Client: The target is an OmpR/PhoB-type domain-containing protein from Gammaproteobacteria.
Target sequence: MEFDQKSLVVKRDEQELILSPIGYKLLKILMERSPGVVSRQDVEREIWGDMLPDSDTLRSHMYNLRKVIDKPFDKSYLQTLPGIGYRLCDPDAAH
Starting nanobody: QVQLVESGGGLVQAGGSLRLSCGASGTNIHNKIMGWYRQASGKQRELVASILTSGTTNYADSVKGRFTISRDNAKNTVYLQMNSLKPEDTAVYYCKADRRFGGISFNYWGQGTQVTVSS

Computed backbone of the complex, before any changes:
Amino acid sequence: MEFDQKSLVVKRDEQELILSPIGYKLLKILMERSPGVVSRQDVEREIWGDMLPDSDTLRSHMYNLRKVIDKPFDKSYLQTLPGIGYRLCDPDAAH
Amino acid sequence: QVQLVESGGGLVQAGGSLRLSCGASGTNIHNKIMGWYRQASGKQRELVASILTSGTTNYADSVKGRFTISRDNAKNTVYLQMNSLKPEDTAVYYCKADRRFGGISFNYWGQGTQVTVSS
């Protein structure tokens, strides 16, 4: 999966993926820190600053992101670590 | 915030040499695949040279033996030494930084620097 910051084009397996405006922000945060874990609080602060949303807002955006980037494919890159945060990682890549 | 800034472009006569530099800020290049691309007027952007984190290099056939990519991680800078320049090398030259882990790739581009080779 490739995300080009000049064109804002996201591709996976030669398919162009269309994300929501928040979806692009989430993907950028996760890819910049991949394969590291990003806490829920850090993601929320980077997107919404000091005006944090309710707890379901980020979860809903992550669900929609997963539906586009992972659900149509055989391998999942987006990982939820309950109580900790999120990670974008290729499960077959060595760290 | 990651920024890539190219410099060293200009006008040069055929057979001459130029050295391009790409300075990075907001990140370290040591964990990135660095590359130089070029786009001539009316043409698609093409890969010129790339250098892996390991130091392994790759070149387009049209520039092999004439161009050399190198990196200086301490200066956070990548270079393109261009020798024996030809009019067909005239293009805007772009620096690219690619952070890759397995099948996941995230990349940044510089603004470009013009290279013009006169006959």
């Amino acid at each position: 999966m490739e995300f080009d910051q000049k064109s804002l084009v996201v591709k996976r397996d030669e398919q162009e993926l269309i994300l929501s405006p928040i979806g692009y922000k989430l993907l950028k945060i996760l890819m910049e820190r991949s394969p590291g874990v990003v806490s829920r609080q850090d993601v929320e602060r980077e997107i919404w600053g000091d005006m944090l949303p309710d707890s379901d807002t980020l979860r809903s955006h992550m669900y929609n992101l997963r539906k586009v980037i992972d659900k149509p494919f055989d391998k999942s890159y987006l990982q939820t670590l309950p109580g900790i945060g999120y990670r974008l990682c290729d499960p077959d890549a060595a760290h | 915030q990651v920024q890539l800034v190219e410099s060293g472009g200009g006008l040069v006569q055929a057979g001459g040499s130029l050295r391009l530099s790409c300075g990075a800020s907001g990140t370290n290049i040591h964990n990135k695949i660095m590359g130089w691309y070029r786009q001539a007027s009316g043409k698609q952007r093409e890969l010129v040279a790339s250098i892996l984190t390991s130091g392994t290099t790759n070149y387009a056939d049209s520039v092999k033996g004439r161009f050399t990519i190198s990196r200086d991680n301490a200066k956070n800078t990548v270079y393109l030494q261009m020798n024996s320049l030809k009019p067909e090398d005239t293009a805007v030259y772009y620096c690219k930084a690619d952070r890759r882990f397995g099948g996941i790739s995230f990349n940044y581009w510089g603004q470009g620097t013009q290279v013009t080779v006169s006959s």

Consultant: All structures and effects on binding here are computed, not measured.

Client: The first trial is I104P/Y108F, numbering the nanobody sequentially. What happens?

Consultant: Both sit in the binder's CDR3 loop. Ile104 rests against the target's Met31, Tyr77, Leu88, Cys89 and Asp90, while Tyr108 touches Gln5 and hydrogen-bonds to Glu32. The variant ranks far lower than the starting design, which remains the reference. No reliable complex emerges. Proline may distort the loop, and phenylalanine lacks the hydroxyl, so either could be responsible.

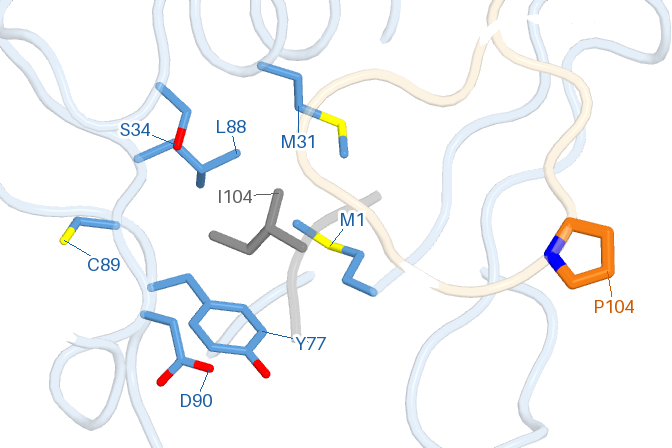
I104P, overlaid on the reference pose, is shown near target Met31, Tyr77 and Leu88, with the old side chain gray, the new one orange and target residues blue. Only one of the repeated predictions is pictured each time, with dashes for its possible hydrogen bonds; the discussion ignores those that don't recur across predictions.

Client: What about F106P alone?

Consultant: The binder's Phe106 lies against target Phe3, Gln5, Lys28, Met31 and Glu32. Replacing it with proline is predicted to be very harmful, and leaves the binding mode uncertain. Proline probably covers less of this patch and constrains the backbone where its neighbors pair with the target.

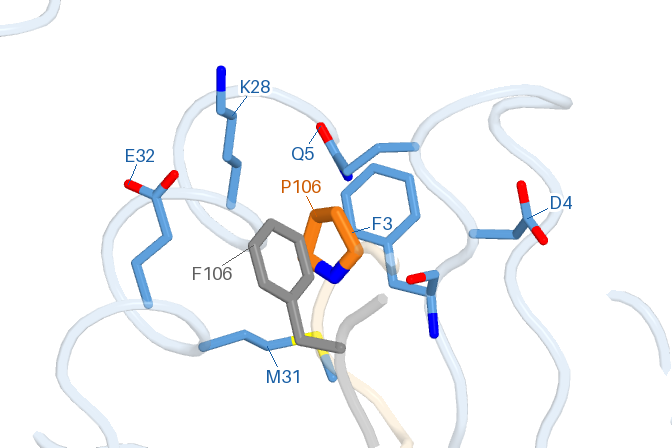
F106P is overlaid on the reference pose near target Phe3, Gln5, Lys28 and Met31.

Client: And S105M/N107H, on either side of that position?

Consultant: The binder's Ser105 pairs backbone to backbone with target Met1 and Phe3, and touches Glu2. Asn107 pairs likewise with Phe3 and Gln5, hydrogen-bonds to Glu2 and touches Asp4. The replacements are predicted to be neutral, so the reference stands. His107 keeps the asparagine's contacts, while Met105 keeps the pairing but no longer leans on Glu2. Binder Ile104 also loses Met31, and Tyr108 loses Gln5 and Glu32. The preserved backbone pairing may explain the tolerance.

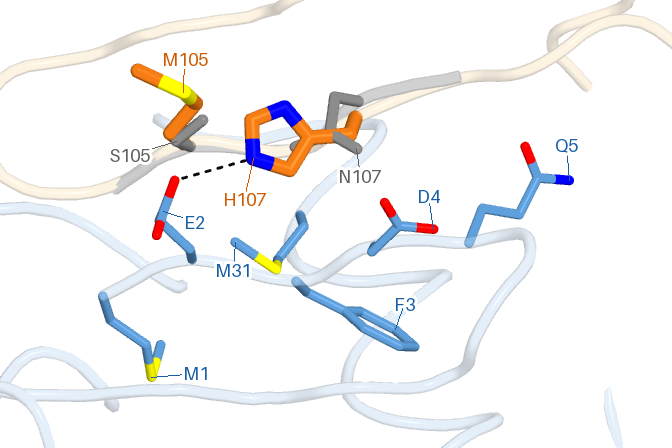
S105M/N107H is shown with target Met1, Glu2, Phe3, Asp4 and Gln5.

Client: How does F101L/G102D/I104R/F106L fare?

Consultant: In the binder, Phe101 rests on target Pro35, Gly102 grazes Asp90 and Ala93, and Ile104 and Phe106 cover the patches around Leu88 and Phe3. This variant scores far below the reference, with no dependable pose. Arginine in largely nonpolar surroundings and aspartate near Asp90 are both plausible causes, but the trial cannot separate them.

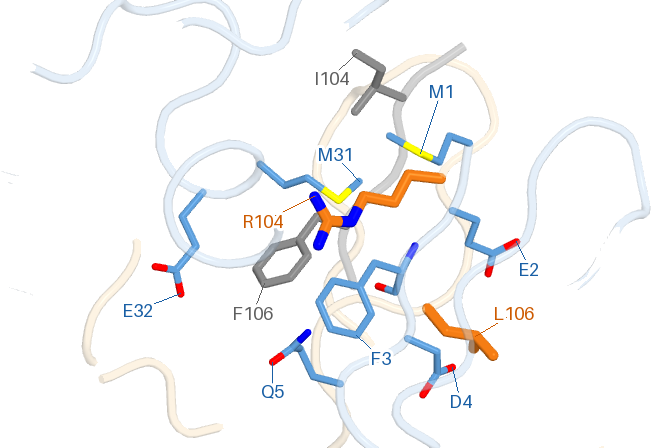
I104R and F106L are overlaid on the reference pose near target Met1, Phe3, Gln5 and Met31.

Client: What does G103M/F106N do?

Consultant: The binder's Gly103 uses its backbone to hydrogen-bond with target Met1 and Asp90, and Phe106 lies by Phe3 and Met31. The pair ranks much worse and cannot be placed with confidence. Methionine might crowd the loop, or polar asparagine might suit the greasy patch poorly.

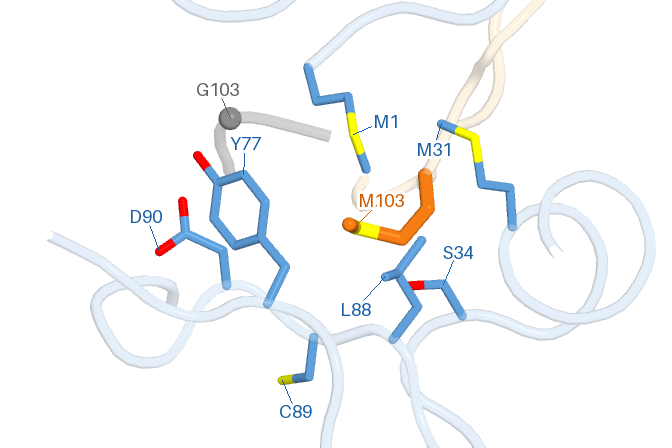
G103M is overlaid on the reference pose near target Met1, Tyr77 and Asp90.

Client: And F101W/N107D?

Consultant: Binder Phe101 touches target Pro35, and Asn107 lies by Glu2 and Asp4. The change is predicted to be strongly deleterious, and the pose becomes unreliable. Aspartate would bring negative charge toward those acidic residues, though tryptophan's bulk could also matter.

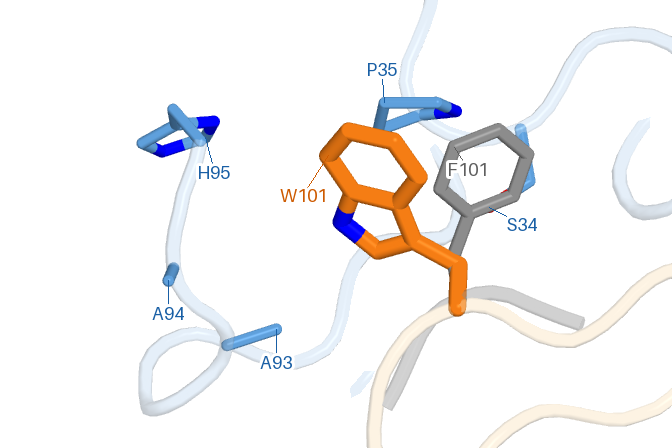
F101W is shown with target Ser34, Pro35 and Ala93.

Client: What comes of I104W/F106I?

Consultant: Binder Ile104 sits among target Met31, Tyr77 and Leu88, and Phe106 against Phe3, Lys28 and Met31. The variant ranks far lower, without a trustworthy complex. Tryptophan may be too large for the space at 104, but this trial alone cannot assign the loss.

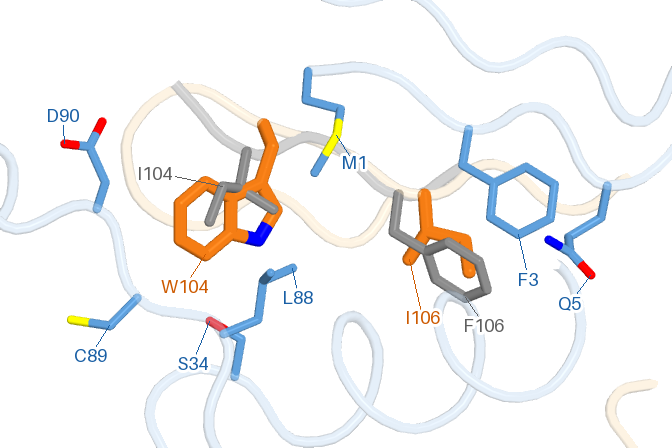
I104W/F106I is shown with target Met1, Phe3, Gln5 and Leu88.

Client: How about S105G by itself?

Consultant: Binder Ser105 pairs with the backbone of target Met1 and Phe3 and touches Glu2. Glycine scores below the reference, and its pose is uncertain. Since methionine was tolerated in an earlier combination, the hydroxyl seems dispensable. More likely, glycine's flexibility makes the paired strand harder to hold.

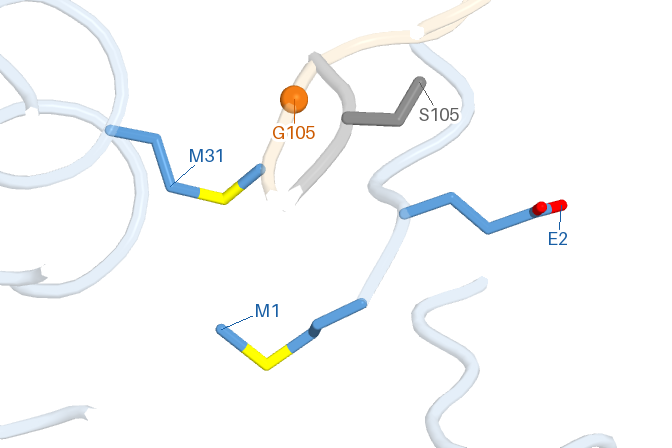
S105G is shown with target Met1, Glu2 and Met31.

Client: And G102D by itself?

Consultant: The binder's Gly102 only brushes target Asp90 and Ala93. Aspartate is predicted to be very harmful, with no convincing pose. Such light contact does not explain the loss. The loop may need a backbone shape that favors glycine, or Asp90 may repel the new charge. This replacement could be enough to account for the earlier result with F101L/G102D/I104R/F106L.

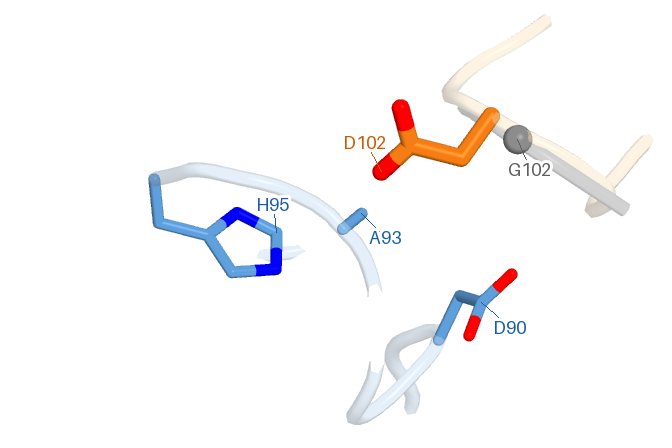
G102D is shown with target Asp90, Ala93 and His95.

Client: What happens with I104L/N107Q?

Consultant: Binder Ile104 contacts target Met31, Tyr77, Leu88, Cys89 and Asp90. Asn107 touches Glu2 and Asp4 alongside its backbone pairing. The variant ranks higher and becomes the reference. Leu104 gains Met1 and gives up Asp90, while Gln107 keeps only the pairing with Phe3 and Gln5. Leucine may fit the nonpolar patch better, although neither replacement is isolated. The bond to Glu2 appears expendable.

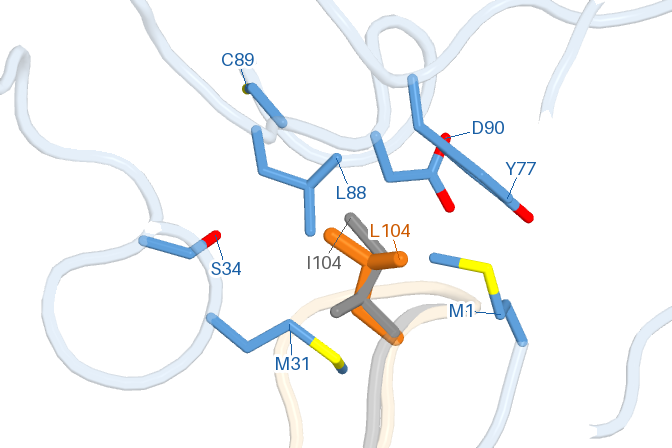
I104L is shown with target Met1, Met31, Tyr77, Leu88 and Cys89.

Client: From there, what about F101W/G103V/S105R/Q107V?

Consultant: Binder Phe101 now touches target Pro35 and Ala93. Gly103 bonds to Met1 and Asp90, and Ser105 and Gln107 pair along the stretch from Met1 to Gln5. The combination scores far below the reference, and no pose is credible. Added bulk at 101 or 103 could disturb the loop, but too much changes to single out a cause.

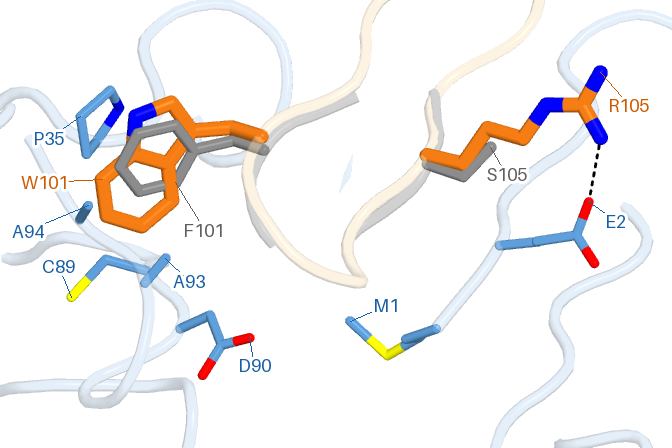
F101W and S105R are shown with target Met1, Glu2, Pro35 and Ala93.

Client: And F101Y/G103S?

Consultant: Binder Phe101 rests on target Pro35 and Ala93, and Gly103 bonds to Met1 and Asp90 through its backbone. These replacements are predicted to be harmless, ranking about level with the reference, which stays. Tyr101 also reaches Cys89 and Asp90. Ser103 keeps the backbone bonds and adds a side-chain hydrogen bond to Asp90. Both seem to fit, though the added contacts bring no evident gain.

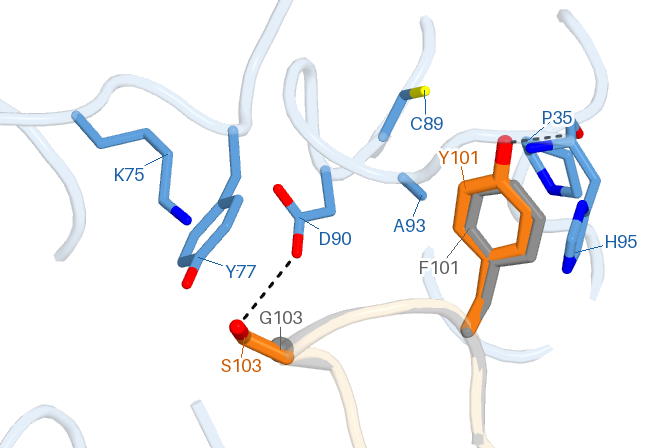
F101Y/G103S is shown with target Pro35, Cys89, Asp90 and Ala93.

Client: How does R99N/G102K do?

Consultant: The binder's Arg99 hydrogen-bonds to the backbone of target Met31, Glu32 and Ser34, while Gly102 skims Asp90 and Ala93. The pair ranks far worse, with no reliable placement. Asparagine is probably too short to replace arginine near the end of that target helix. Losing glycine may hurt too, which would fit the G102D result.

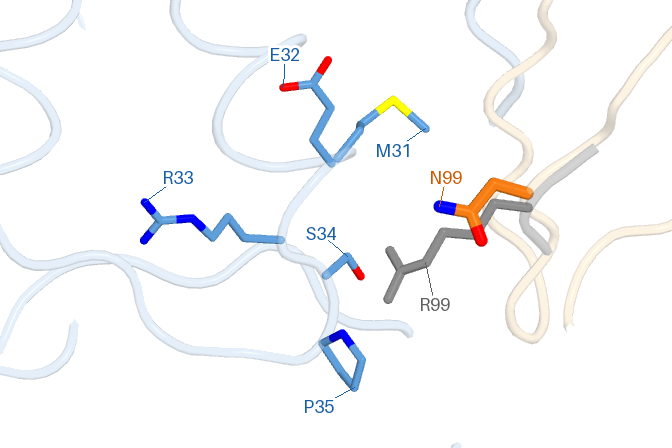
R99N is shown with target Met31, Glu32 and Ser34.

Client: What about F106I alone?

Consultant: Binder Phe106 contacts target Phe3, Gln5, Lys28, Met31 and Glu32. Isoleucine is predicted to be highly beneficial, and this variant becomes the reference. Ile106 keeps those contacts except Glu32. Its compact, branched side chain may fit the patch better and favor an extended backbone. This points toward tryptophan as the problem in I104W/F106I, although position 107 also differed then.

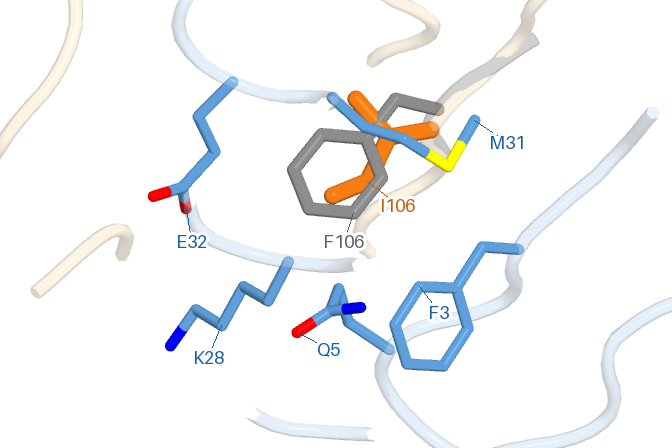
F106I is shown with target Phe3, Gln5, Lys28, Met31 and Glu32.

Client: And F101Y/G103V/S105G/Q107D on that design?

Consultant: Binder Phe101 touches target Pro35, Gly103 bonds to Met1 and Asp90, and Ser105 and Gln107 pair with Met1, Phe3 and Gln5. The variant ranks far lower, so the reference stands. The backbone pairing survives, Tyr101 adds Ser34 and Ala93, and binder Arg100 gains a salt bridge to Glu2. However, Val103 trades the Asp90 bond for packing against Tyr77 and Asp90, Gly105 loses Glu2, and Asp107 sits near the like-charged Glu2 and Asp4. Repulsion and a looser strand probably contribute.

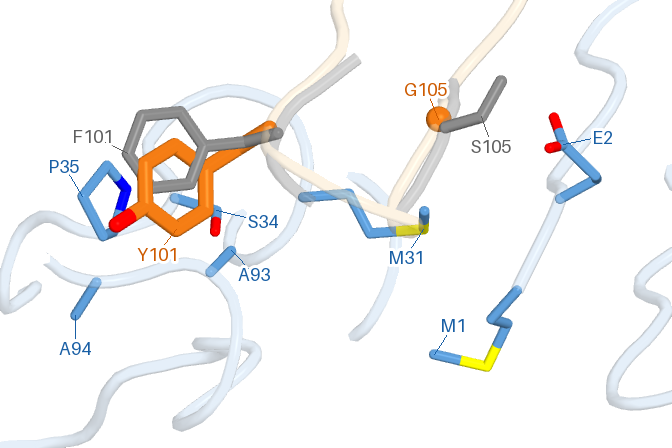
F101Y and S105G are shown with target Met1, Glu2, Ser34, Pro35 and Ala93.

Client: What does N28S/K32L/F101Y/G103S give?

Consultant: The binder's Asn28 and Lys32, in CDR1, have no lasting contact with the target. Phe101 touches target Pro35, and Gly103 bonds to Met1 and Asp90. The variant scores above the reference and replaces it. Ser28 and Leu32 also make no stable contact, Tyr101 adds Ala93, and Ser103 adds its side-chain bond to Asp90. F101Y/G103S was neutral earlier, so the gain could reflect an indirect CDR1 effect or the presence of Ile106. The contacts do not settle it.

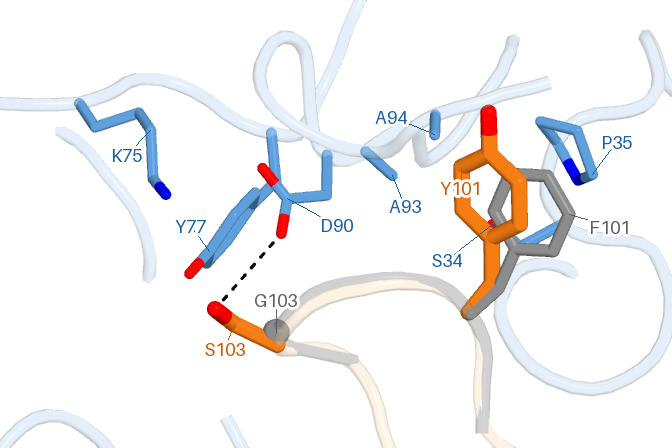
F101Y/G103S is shown with target Pro35, Asp90 and Ala93.

Client: Which design is best overall?

Consultant: That last one, carrying N28S/K32L/F101Y/G103S/I104L/F106I/N107Q. It ranks far higher than the start, and its interface is predicted with confidence.
Final sequence: QVQLVESGGGLVQAGGSLRLSCGASGTSIHNLIMGWYRQASGKQRELVASILTSGTTNYADSVKGRFTISRDNAKNTVYLQMNSLKPEDTAVYYCKADRRYGSLSIQYWGQGTQVTVSS

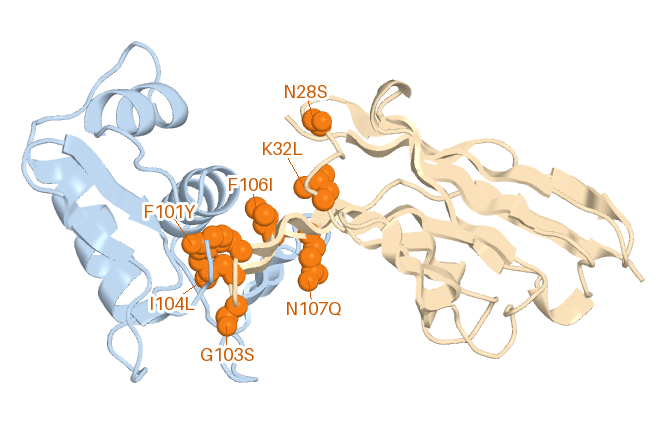
The whole final complex is shown with the target pale blue, the binder pale orange and side chains that differ from the start as orange spheres.

Client: So what does this target want from a binder?

Consultant: The predictions favor a CDR3 whose backbone, at 103, 105 and 107, pairs with the target from Met1 to Gln5. Between those positions they favor medium-sized aliphatic side chains: leucine at 104 against target Tyr77 and Leu88, and isoleucine at 106 against Phe3 and Met31. Ile106 is the clearest individual gain.

Around that core, the favored binder residues are phenylalanine or tyrosine at 101, glycine at 102, glycine or serine at 103, serine or methionine at 105, and an uncharged polar residue such as glutamine at 107. Arg99, Tyr108 and the framework's Trp109 supply hydrogen bonds, to the target's Met31 to Ser34 stretch, Glu32 and Asp4 respectively, though none is varied alone.

The predictions argue directly against aspartate at 102, glycine at 105 and proline at 106. On weaker evidence, from combinations only, they also disfavor losing Arg99, tryptophan at 101, larger nonpolar residues at 103, proline, arginine or tryptophan at 104, asparagine at 106, and negative charge at 107 beside the target's Glu2 and Asp4.